# Nanobody design against an HPt domain-containing protein

The target is an HPt domain-containing protein from unclassified Elusimicrobiota.

Target sequence, possibly one domain of the protein: MPAYKISIDRDLEDLVPAYLENRRKELPEFFALAGAGNFDQLSKAGHKLAGSGGGYGFDRLSELGRRLEELALAEDRQGLEDCLAALKDYLENLEITYS

Starting nanobody, numbered sequentially like the target: QVQLQESGGGLVAAGGSLRLSCAASGNTSSILVSGWYRQAPGKERELVASIDQLGRTNYADSVKGRFTISRDNAKNTVYLAMASLKPEDTAVYYCAADTDGPGPNGLMREDDVDYWGQGTQVTVSS

A model of the two together, with the target as the first chain:
């Protein structure tokens, strides 16, 4: 069963699949950056994510982006691993309807 | 990865026209917004025009009514048709692409640009 049910403006339907695929393809890079301690690049990635998700209706994605940014600035490796796992769970368990 | 290659720049007299092309190759399905920036000597790079996958366009005030951005999805190519050119349009023009989507009001944000072309020179003589 999908864990996250999202209703999105039908006008955005042609953008959403590519937007999500782009975000899913970034996940391995984010995990690698966290493992390497590249907190500067992770904080920038979190900032971009926070700025884009809500515009589509993915409010949780923007929240995770802000959390990722804050944890990267704090150089909190365990927090980053937990945040990235939550991001992966969200992106992999979406059920989208268009209205 | 995406590669962007501009073409169509050159020297043109004031009042003339040029058409710039930006051919994209690689993972082109990841591109959500395409645009053109320009940078004149001694100036900051500025957004000229953008177009998203929905066909929504935005233009800098300085080029409205004179420039038109368009896209040919079959060729993975974005165009900038430039008419009524002025000496102040002289700049290096850069193709840009981003994978996040348009910002507020459909505007492309320079800090969010994921891919840049190498630039093509446009020189407008008086």
């Amino acid at each position: 069963m999908p864990a996250y049910k999202i209703s999105i403006d039908r006008d955005l339907e042609d953008l959403v699949p590519a937007y999500l695929e782009n975000r899913r393809k970034e996940l391995p890079e984010f995990f690698a950056l966290a493992g390497a301690g590249n907190f500067d690049q992770l904080s920038k990635a979190g900032h971009k994510l926070a700025g884009s998700g809500g515009g589509y209706g993915f409010d949780r994605l923007s929240e995770l982006g802000r959390r990722l940014e804050e944890l990267a600035l704090a150089e909190d490796r365990q927090g980053l691993e937990d945040c990235l796992a939550a991001l992966k769970d969200y992106l992999e368990n979406l059920e989208i309807t268009y209205s | 990865q995406v590669q962007l290659q501009e073409s169509g720049g050159g020297l043109v007299a004031a009042g003339g026209s040029l058409r710039l092309s930006c051919a994209a190759s690689g993972n082109t399905s990841s591109i959500l917004v395409s645009g053109w920036y320009r940078q004149a000597p001694g100036k900051e790079r500025e957004l000229v025009a953008s177009i998203d996958q929905l066909g929504r366009t935005n233009y800098a005030d300085s080029v409205k009514g004179r420039f038109t951005i368009s896209r040919d999805n079959a060729k993975n190519t974005v165009y900038l048709a430039m008419a009524s050119l002025k000496p102040e349009d002289t700049a290096v023009y850069y193709c840009a692409a981003d994978t996040d989507g348009p910002g507020p009001n459909g505007l492309m944000r320079e800090d969010d640009v994921d891919y840049w072309g190498q630039g093509t020179q446009v020189t407008v003589s008086s």

All structures and binding outcomes here are predicted by computation, and none comes from an experiment.

## CDR3 beside target K48 and Y56

Trial 1 makes two CDR3 mutations, G to D at position 101 and D to Q at position 112, and the result is a large predicted loss against the starting design. Originally, binder G101 grazes target Y56 and binder D112 rests against target K48. The variant cannot be placed reliably on the target, so its contacts offer no explanation.

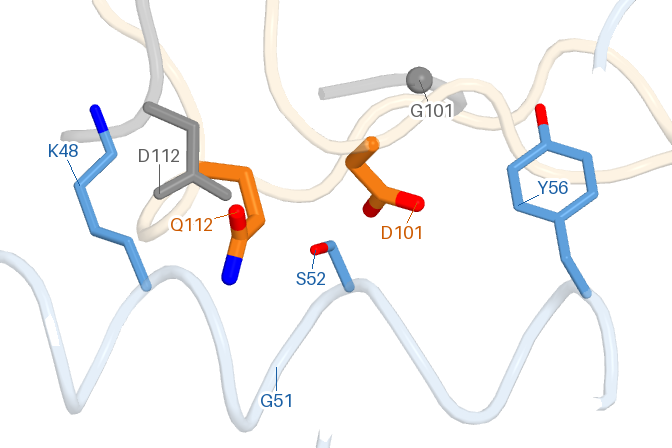
G to D at position 101 and D to Q at position 112 near target K48, G51, S52 and Y56, with old side chains gray, new ones orange and target residues blue. Here and below, any dashes link polar atoms that lie close in one sampled model; some don't hold up in repeat predictions, and the text doesn't count them.

Trial 2 changes only G to F at position 101, and predicted binding is reduced. The model again finds no dependable pose. The loop may need glycine's flexibility beside target Y56, or may lack room for a ring.

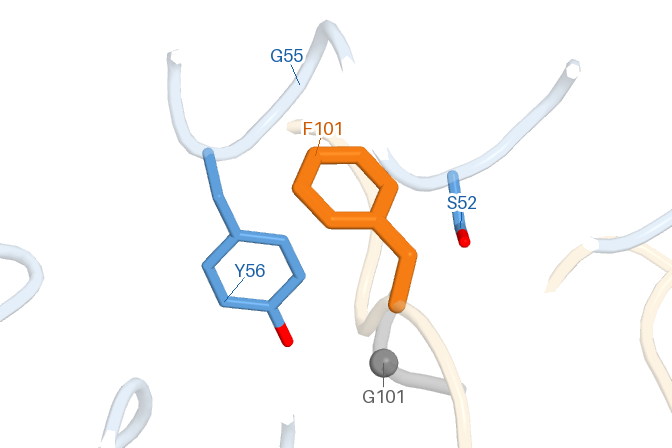
G to F at position 101, with target S52, G55 and Y56.

Trial 3 combines L to I at position 32, D to E at position 100 and D to S at position 112. Predicted binding is essentially unchanged. In CDR1, I32 keeps target Y19 but trades L15 for A18. Binder E100 retains the salt bridge to target K48, while losing both the bridge to R23 and the closeness to like-charged E26. Binder S112 only brushes K48. These shifts may offset one another, and the starting design remains the current lead.

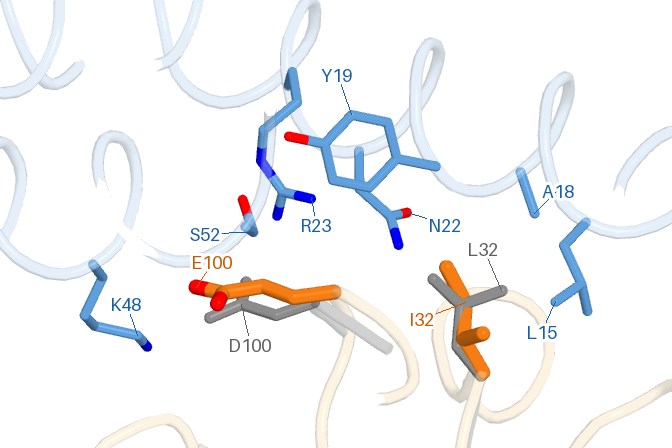
D to E at position 100 and L to I at position 32, with target L15, A18, Y19, N22, R23, K48 and S52.

## CDR1, CDR2 and the patch around target L15

With L to F at position 54 and D to N at position 114, trial 4 is expected to be a much weaker binder. In the current lead, L54 of CDR2 lies against target L15, and D114 of CDR3 forms a salt bridge with target K48. The variant has no trustworthy pose. Either the bulkier ring or the missing charge could be responsible.

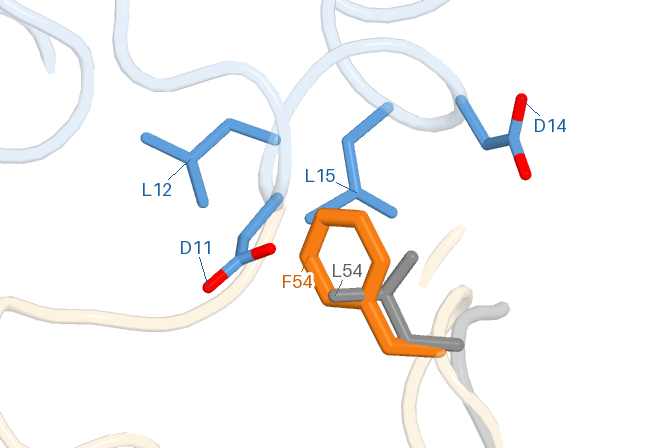
L to F at position 54, with the variant laid onto the earlier design's pose beside target D11, L12, D14 and L15.

Trial 5 tests L to F at position 32 alone and gives a large predicted loss. Binder L32 nestles against target L15 and Y19, whereas the model cannot settle on a complex with F32. Since isoleucine is tolerated in trial 3, the site probably suits an aliphatic side chain of about leucine's size.

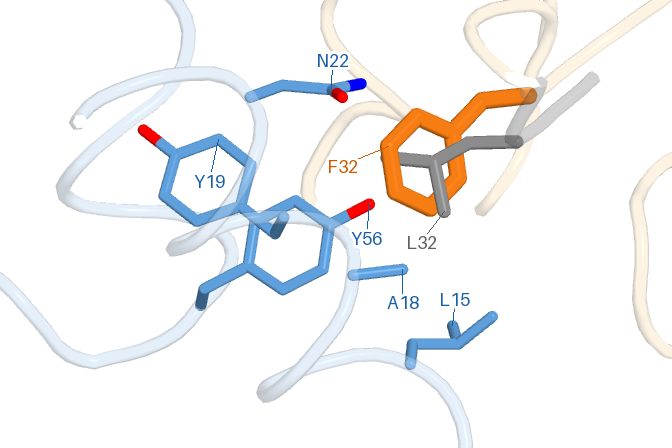
L to F at position 32, with target L15, A18, Y19, N22 and Y56.

Trial 6, D to N at position 112, leaves predicted binding about level. Binder N112 leans on target K48 just as the aspartate does, suggesting that the negative charge adds little here. In CDR2, L54 picks up target D14 while Q53 lets go of L15. The mutation is not kept.

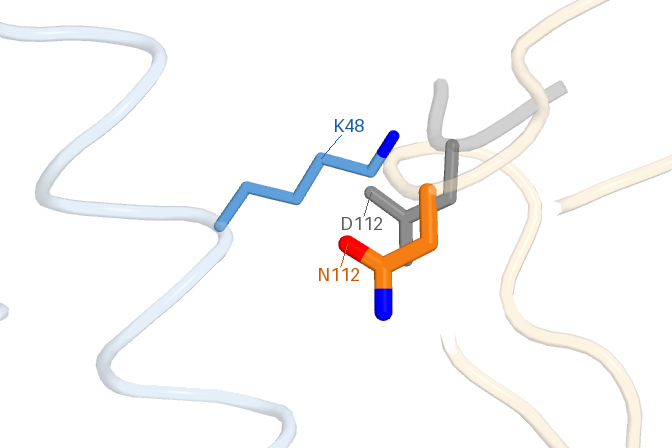
D to N at position 112, with target K48.

In trial 7, L to Q at position 54, the modelled interface deteriorates. Binder Q54 gives up leucine's contact with target L15 and instead touches and hydrogen-bonds to D14. Binder Q53 also loses L15, although P104 reaches target G55. An exposed hydrogen bond competes with water, so it is probably poor compensation for uncovering a hydrophobic patch.

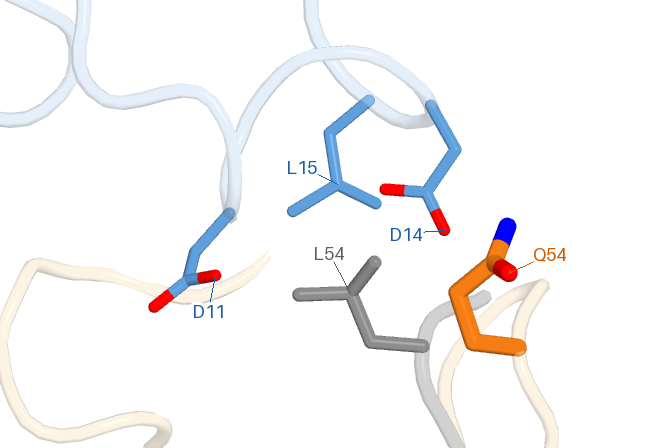
L to Q at position 54, with target D11, D14 and L15.

Trial 8 pairs N to L at position 27 with L to F at position 32, and the design is far less likely to bind, by the model. Binder N27 only skims target K25 in the current lead, and the variant's pose is uncertain. F32 alone causes a similar loss, so this says little about position 27.

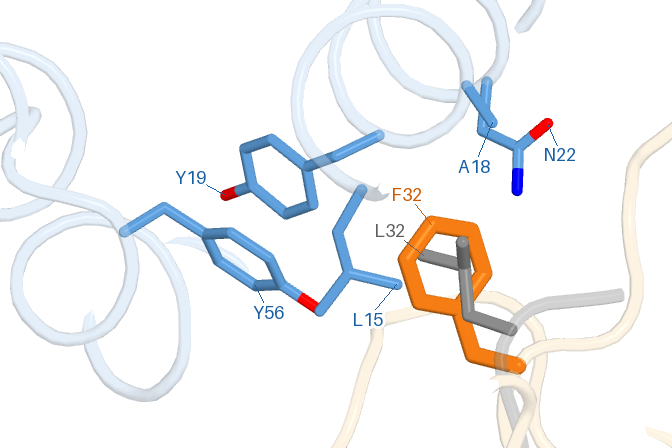
L to F at position 32, shown among target L15, A18, Y19, N22 and Y56.

## The surface from target H47 to Y56

Trial 9 introduces Q to R at position 53 and D to Y at position 112, and predicted binding is improved. Binder R53 touches target L15, as the glutamine does. Binder Y112 keeps the contact with target K48 and extends it to G51. A flat ring can lie along a lysine's aliphatic stem and over helix surface left open by glycine. That may explain the gain, though neither mutation is tested alone. Both enter the current lead.

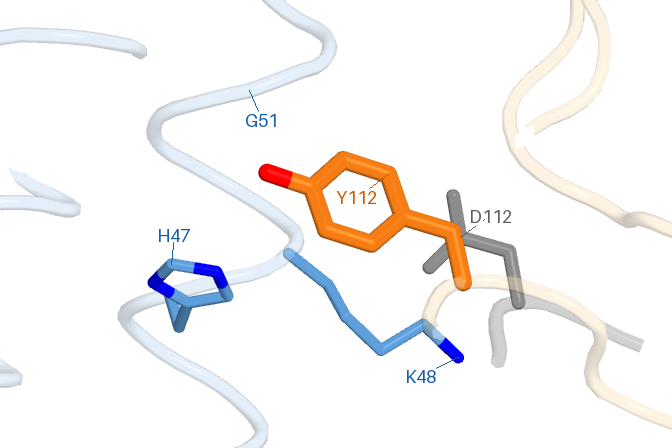
D to Y at position 112, with target H47, K48 and G51.

Trial 10, G to S at position 101 with G to M at position 103, brings a predicted loss. Binder S101 sits closer against target Y56 than glycine does and adds backbone and side-chain hydrogen bonds to it. Position 103 has no lasting target contact before or after. The contacts do not explain the loss, which might come from replacing glycines that help the loop bend.

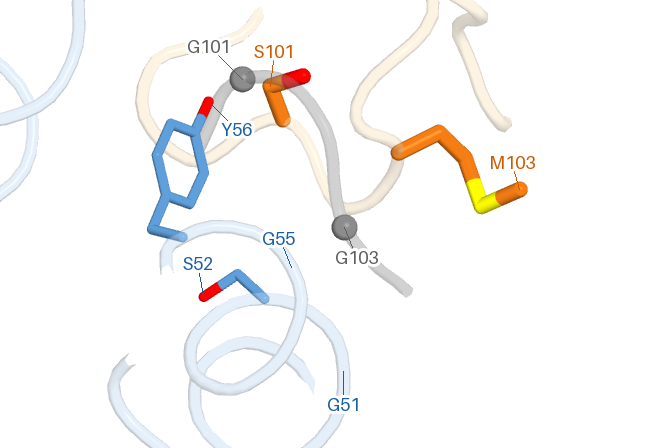
G to S at position 101 and G to M at position 103, with target G51, S52, G55 and Y56.

Trial 11 makes three mutations: D to S at position 100, P to A at position 102 and G to P at position 103. The modelled interface improves. Binder S100 keeps the backbone hydrogen bond to target Y56, but drops aspartate's salt bridge to R23 and its contact with S52. Position 102 moves from target L15 to S52, and P103 makes no consistent contact. Meanwhile, binder G101 gains a backbone hydrogen bond to Y56, and P104 settles against target L12 and G55. Shifting the proline plausibly reshapes the loop, but the credit belongs to the set, and all three join the current lead.

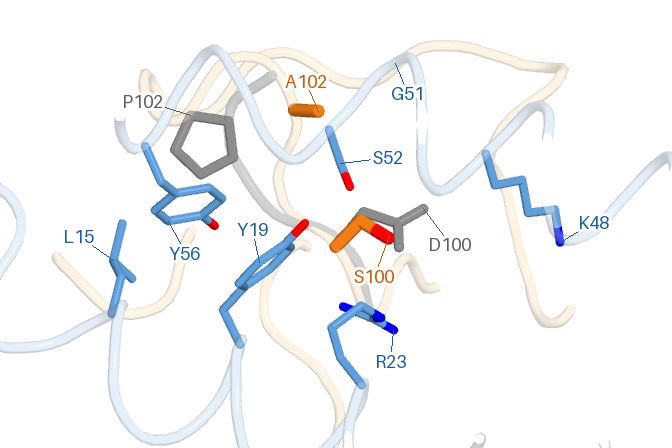
D to S at position 100 and P to A at position 102, with target L15, Y19, R23, K48, G51, S52 and Y56.

Trial 12 carries S to D at position 30, L to A at position 54 and G to A at position 101, and is expected to be a weaker binder. Binder D30 keeps its backbone hydrogen bond to target N22 and adds a salt bridge to K25. Binder R56 gains a salt bridge to target D14 and a hydrogen bond to the D11 backbone, while A101 preserves the backbone bond to target Y56. However, the short A54 touches only D14 and no longer reaches L15. As in trial 7, new polar contacts may not repay lost hydrophobic cover, though the other mutations could also contribute.

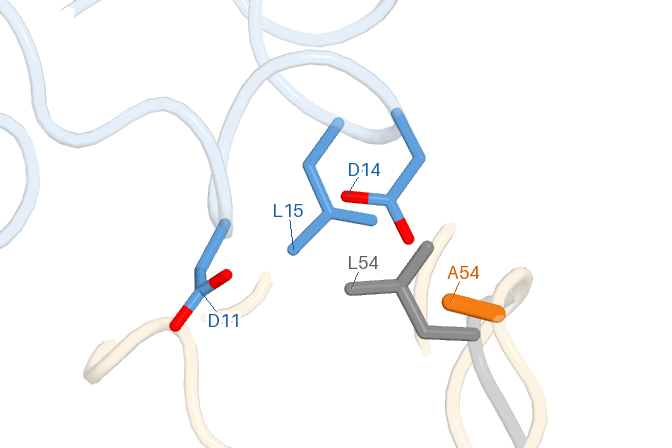
L to A at position 54, with target D11, D14 and L15.

For trial 13, S to T at position 30, D to T at position 111 and Y to F at position 112, predicted binding is sharply reduced. Binder T30 retains the backbone bond to target N22. Binder T111 loses aspartate's hydrogen bond to target H47 and merely grazes K48, and F112 keeps K48 and G51 but also loses H47. Binder T99 loses a hydrogen bond to target R23, and S100 and G101 lose theirs to Y56. CDR1 and CDR2 gain some contact around target L15 and A18. Releasing H47 may unseat CDR3, but no single mutation can be blamed.

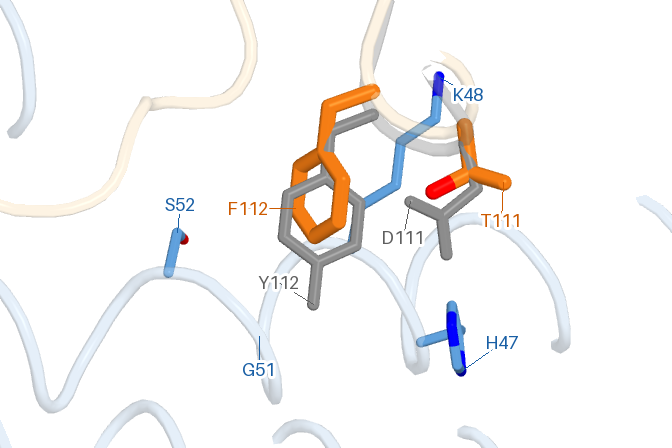
Y to F at position 112 and D to T at position 111, with target H47, K48, G51 and S52.

## The CDR3 tip and neighbouring CDR2

Trial 14 changes P to A at position 104 and yields a predicted gain. Binder P104 lies against target L12, G55 and Y56, whereas A104 makes no persistent contact. Binder P103 takes over that site, and R53 regains target L15. Binder L54, G101 and A102 give up contacts with target D14, Y56 and S52, respectively. Removing one of two adjacent prolines may let the other seat with less strain. The variant becomes the current lead.

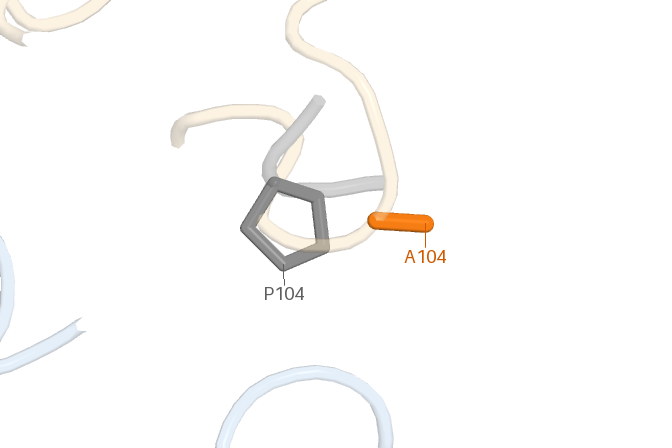
P to A at position 104, with the old binder laid onto the new pose and no target residue close enough to draw.

Trial 15, R to S at position 56, makes the design much less likely to bind, by the model. Binder R56 has only a glancing contact with target L15, S56 has none that holds, and binder S100 gains a hydrogen bond to target R23. These contacts do not account for so large a loss. Arginine might support CDR2 or offer longer-range attraction to the target's acidic D11 and D14.

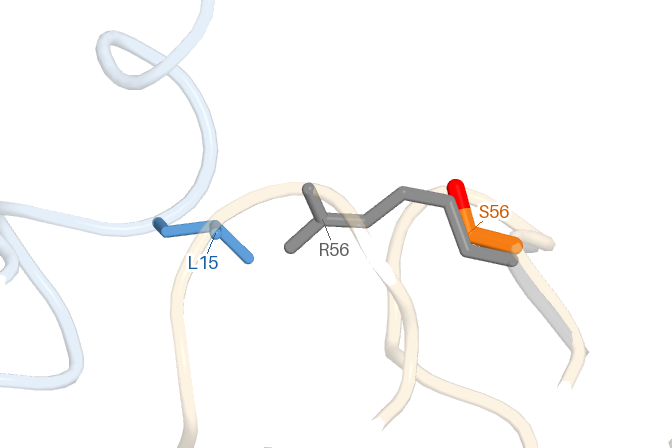
R to S at position 56, with target L15.

In trial 16, L to T at position 54 and P to I at position 103, the modelled interface deteriorates greatly. Binder T54 still reaches target L15 and adds D14, but I103 abandons the site on target L12, G55 and Y56. Isoleucine is hydrophobic too, so proline's compact ring and constrained backbone may be what matters, although T54 could share the blame.

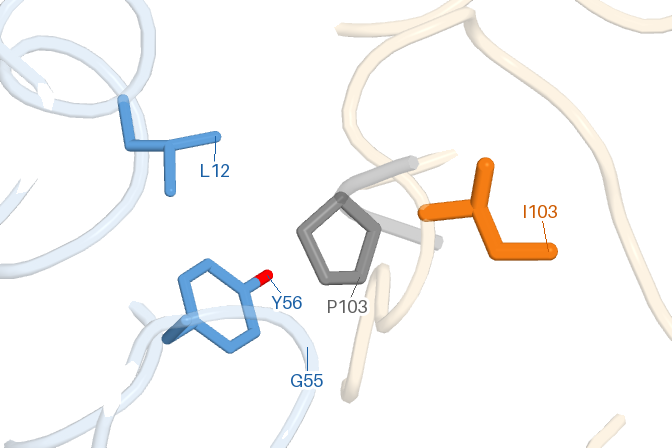
P to I at position 103, with target L12, G55 and Y56.

Trial 17 applies P to D at position 103 and Y to D at position 112, for a large predicted loss. Of proline's site, binder D103 retains only a faint contact with target G55. Binder D112 replaces the ring's cover of target K48 and G51 with a backbone hydrogen bond to K48. Binder D111 loses its bond to target H47, while L54 picks up D14. Both mutations put a carboxylate where a ring covered largely nonpolar surface, so both probably contribute.

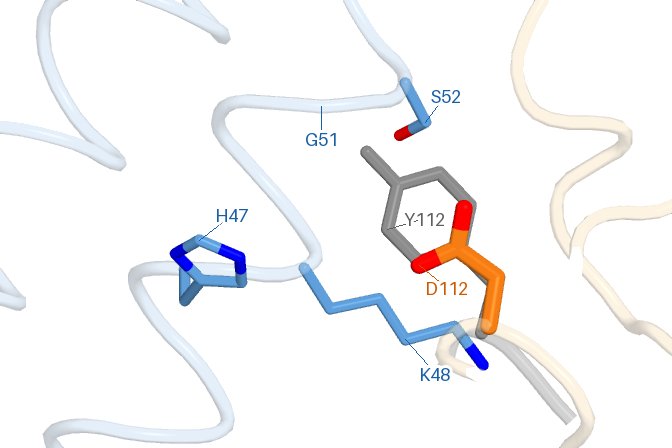
Y to D at position 112, with target H47, K48, G51 and S52.

## The complete interface

The best design is the one from trial 14, carrying R53, S100, A102, P103, A104 and Y112. Its interface is modelled with confidence, and its predicted binding is greatly improved over the start.

Final sequence: QVQLQESGGGLVAAGGSLRLSCAASGNTSSILVSGWYRQAPGKERELVASIDRLGRTNYADSVKGRFTISRDNAKNTVYLAMASLKPEDTAVYYCAADTSGAPANGLMREDYVDYWGQGTQVTVSS

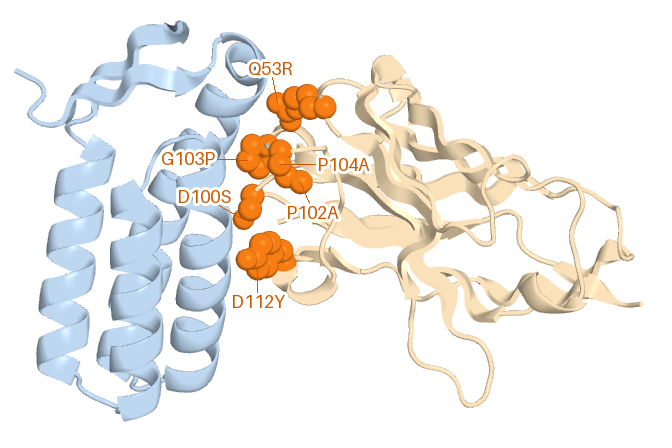
The whole final complex, with the target pale blue, the binder pale orange and side chains that differ from the start as orange spheres.

The predictions favor close-fitting cover of the target's nonpolar patches. That means a medium aliphatic side chain at binder position 32 against target Y19, leucine at 54 beside R53 on target L15, and proline at 103 on target L12, G55 and Y56. They also favor tyrosine at 112 across target K48 and G51, though it arrives together with R53.

Polar contacts frame these patches. The binder backbone bonds to target N22 through S30 and T99, to R23 through T99, and to Y56 through S100. Binder D111 hydrogen-bonds to target H47 and D114 pairs with K48, although neither aspartate is tested alone. The predictions also favor keeping the binder's G101 and R56, despite their sparse contacts, and alanine over a second proline at 104.

By the model, the things to avoid are phenylalanine at 32 or 101, glutamine at 54 and serine at 56. Aspartates in place of the rings at 103 and 112 also fare badly as a pair. Extra hydrogen bonds or salt bridges are not enough to make a predicted gain on this target, particularly when its hydrophobic surface is left uncovered.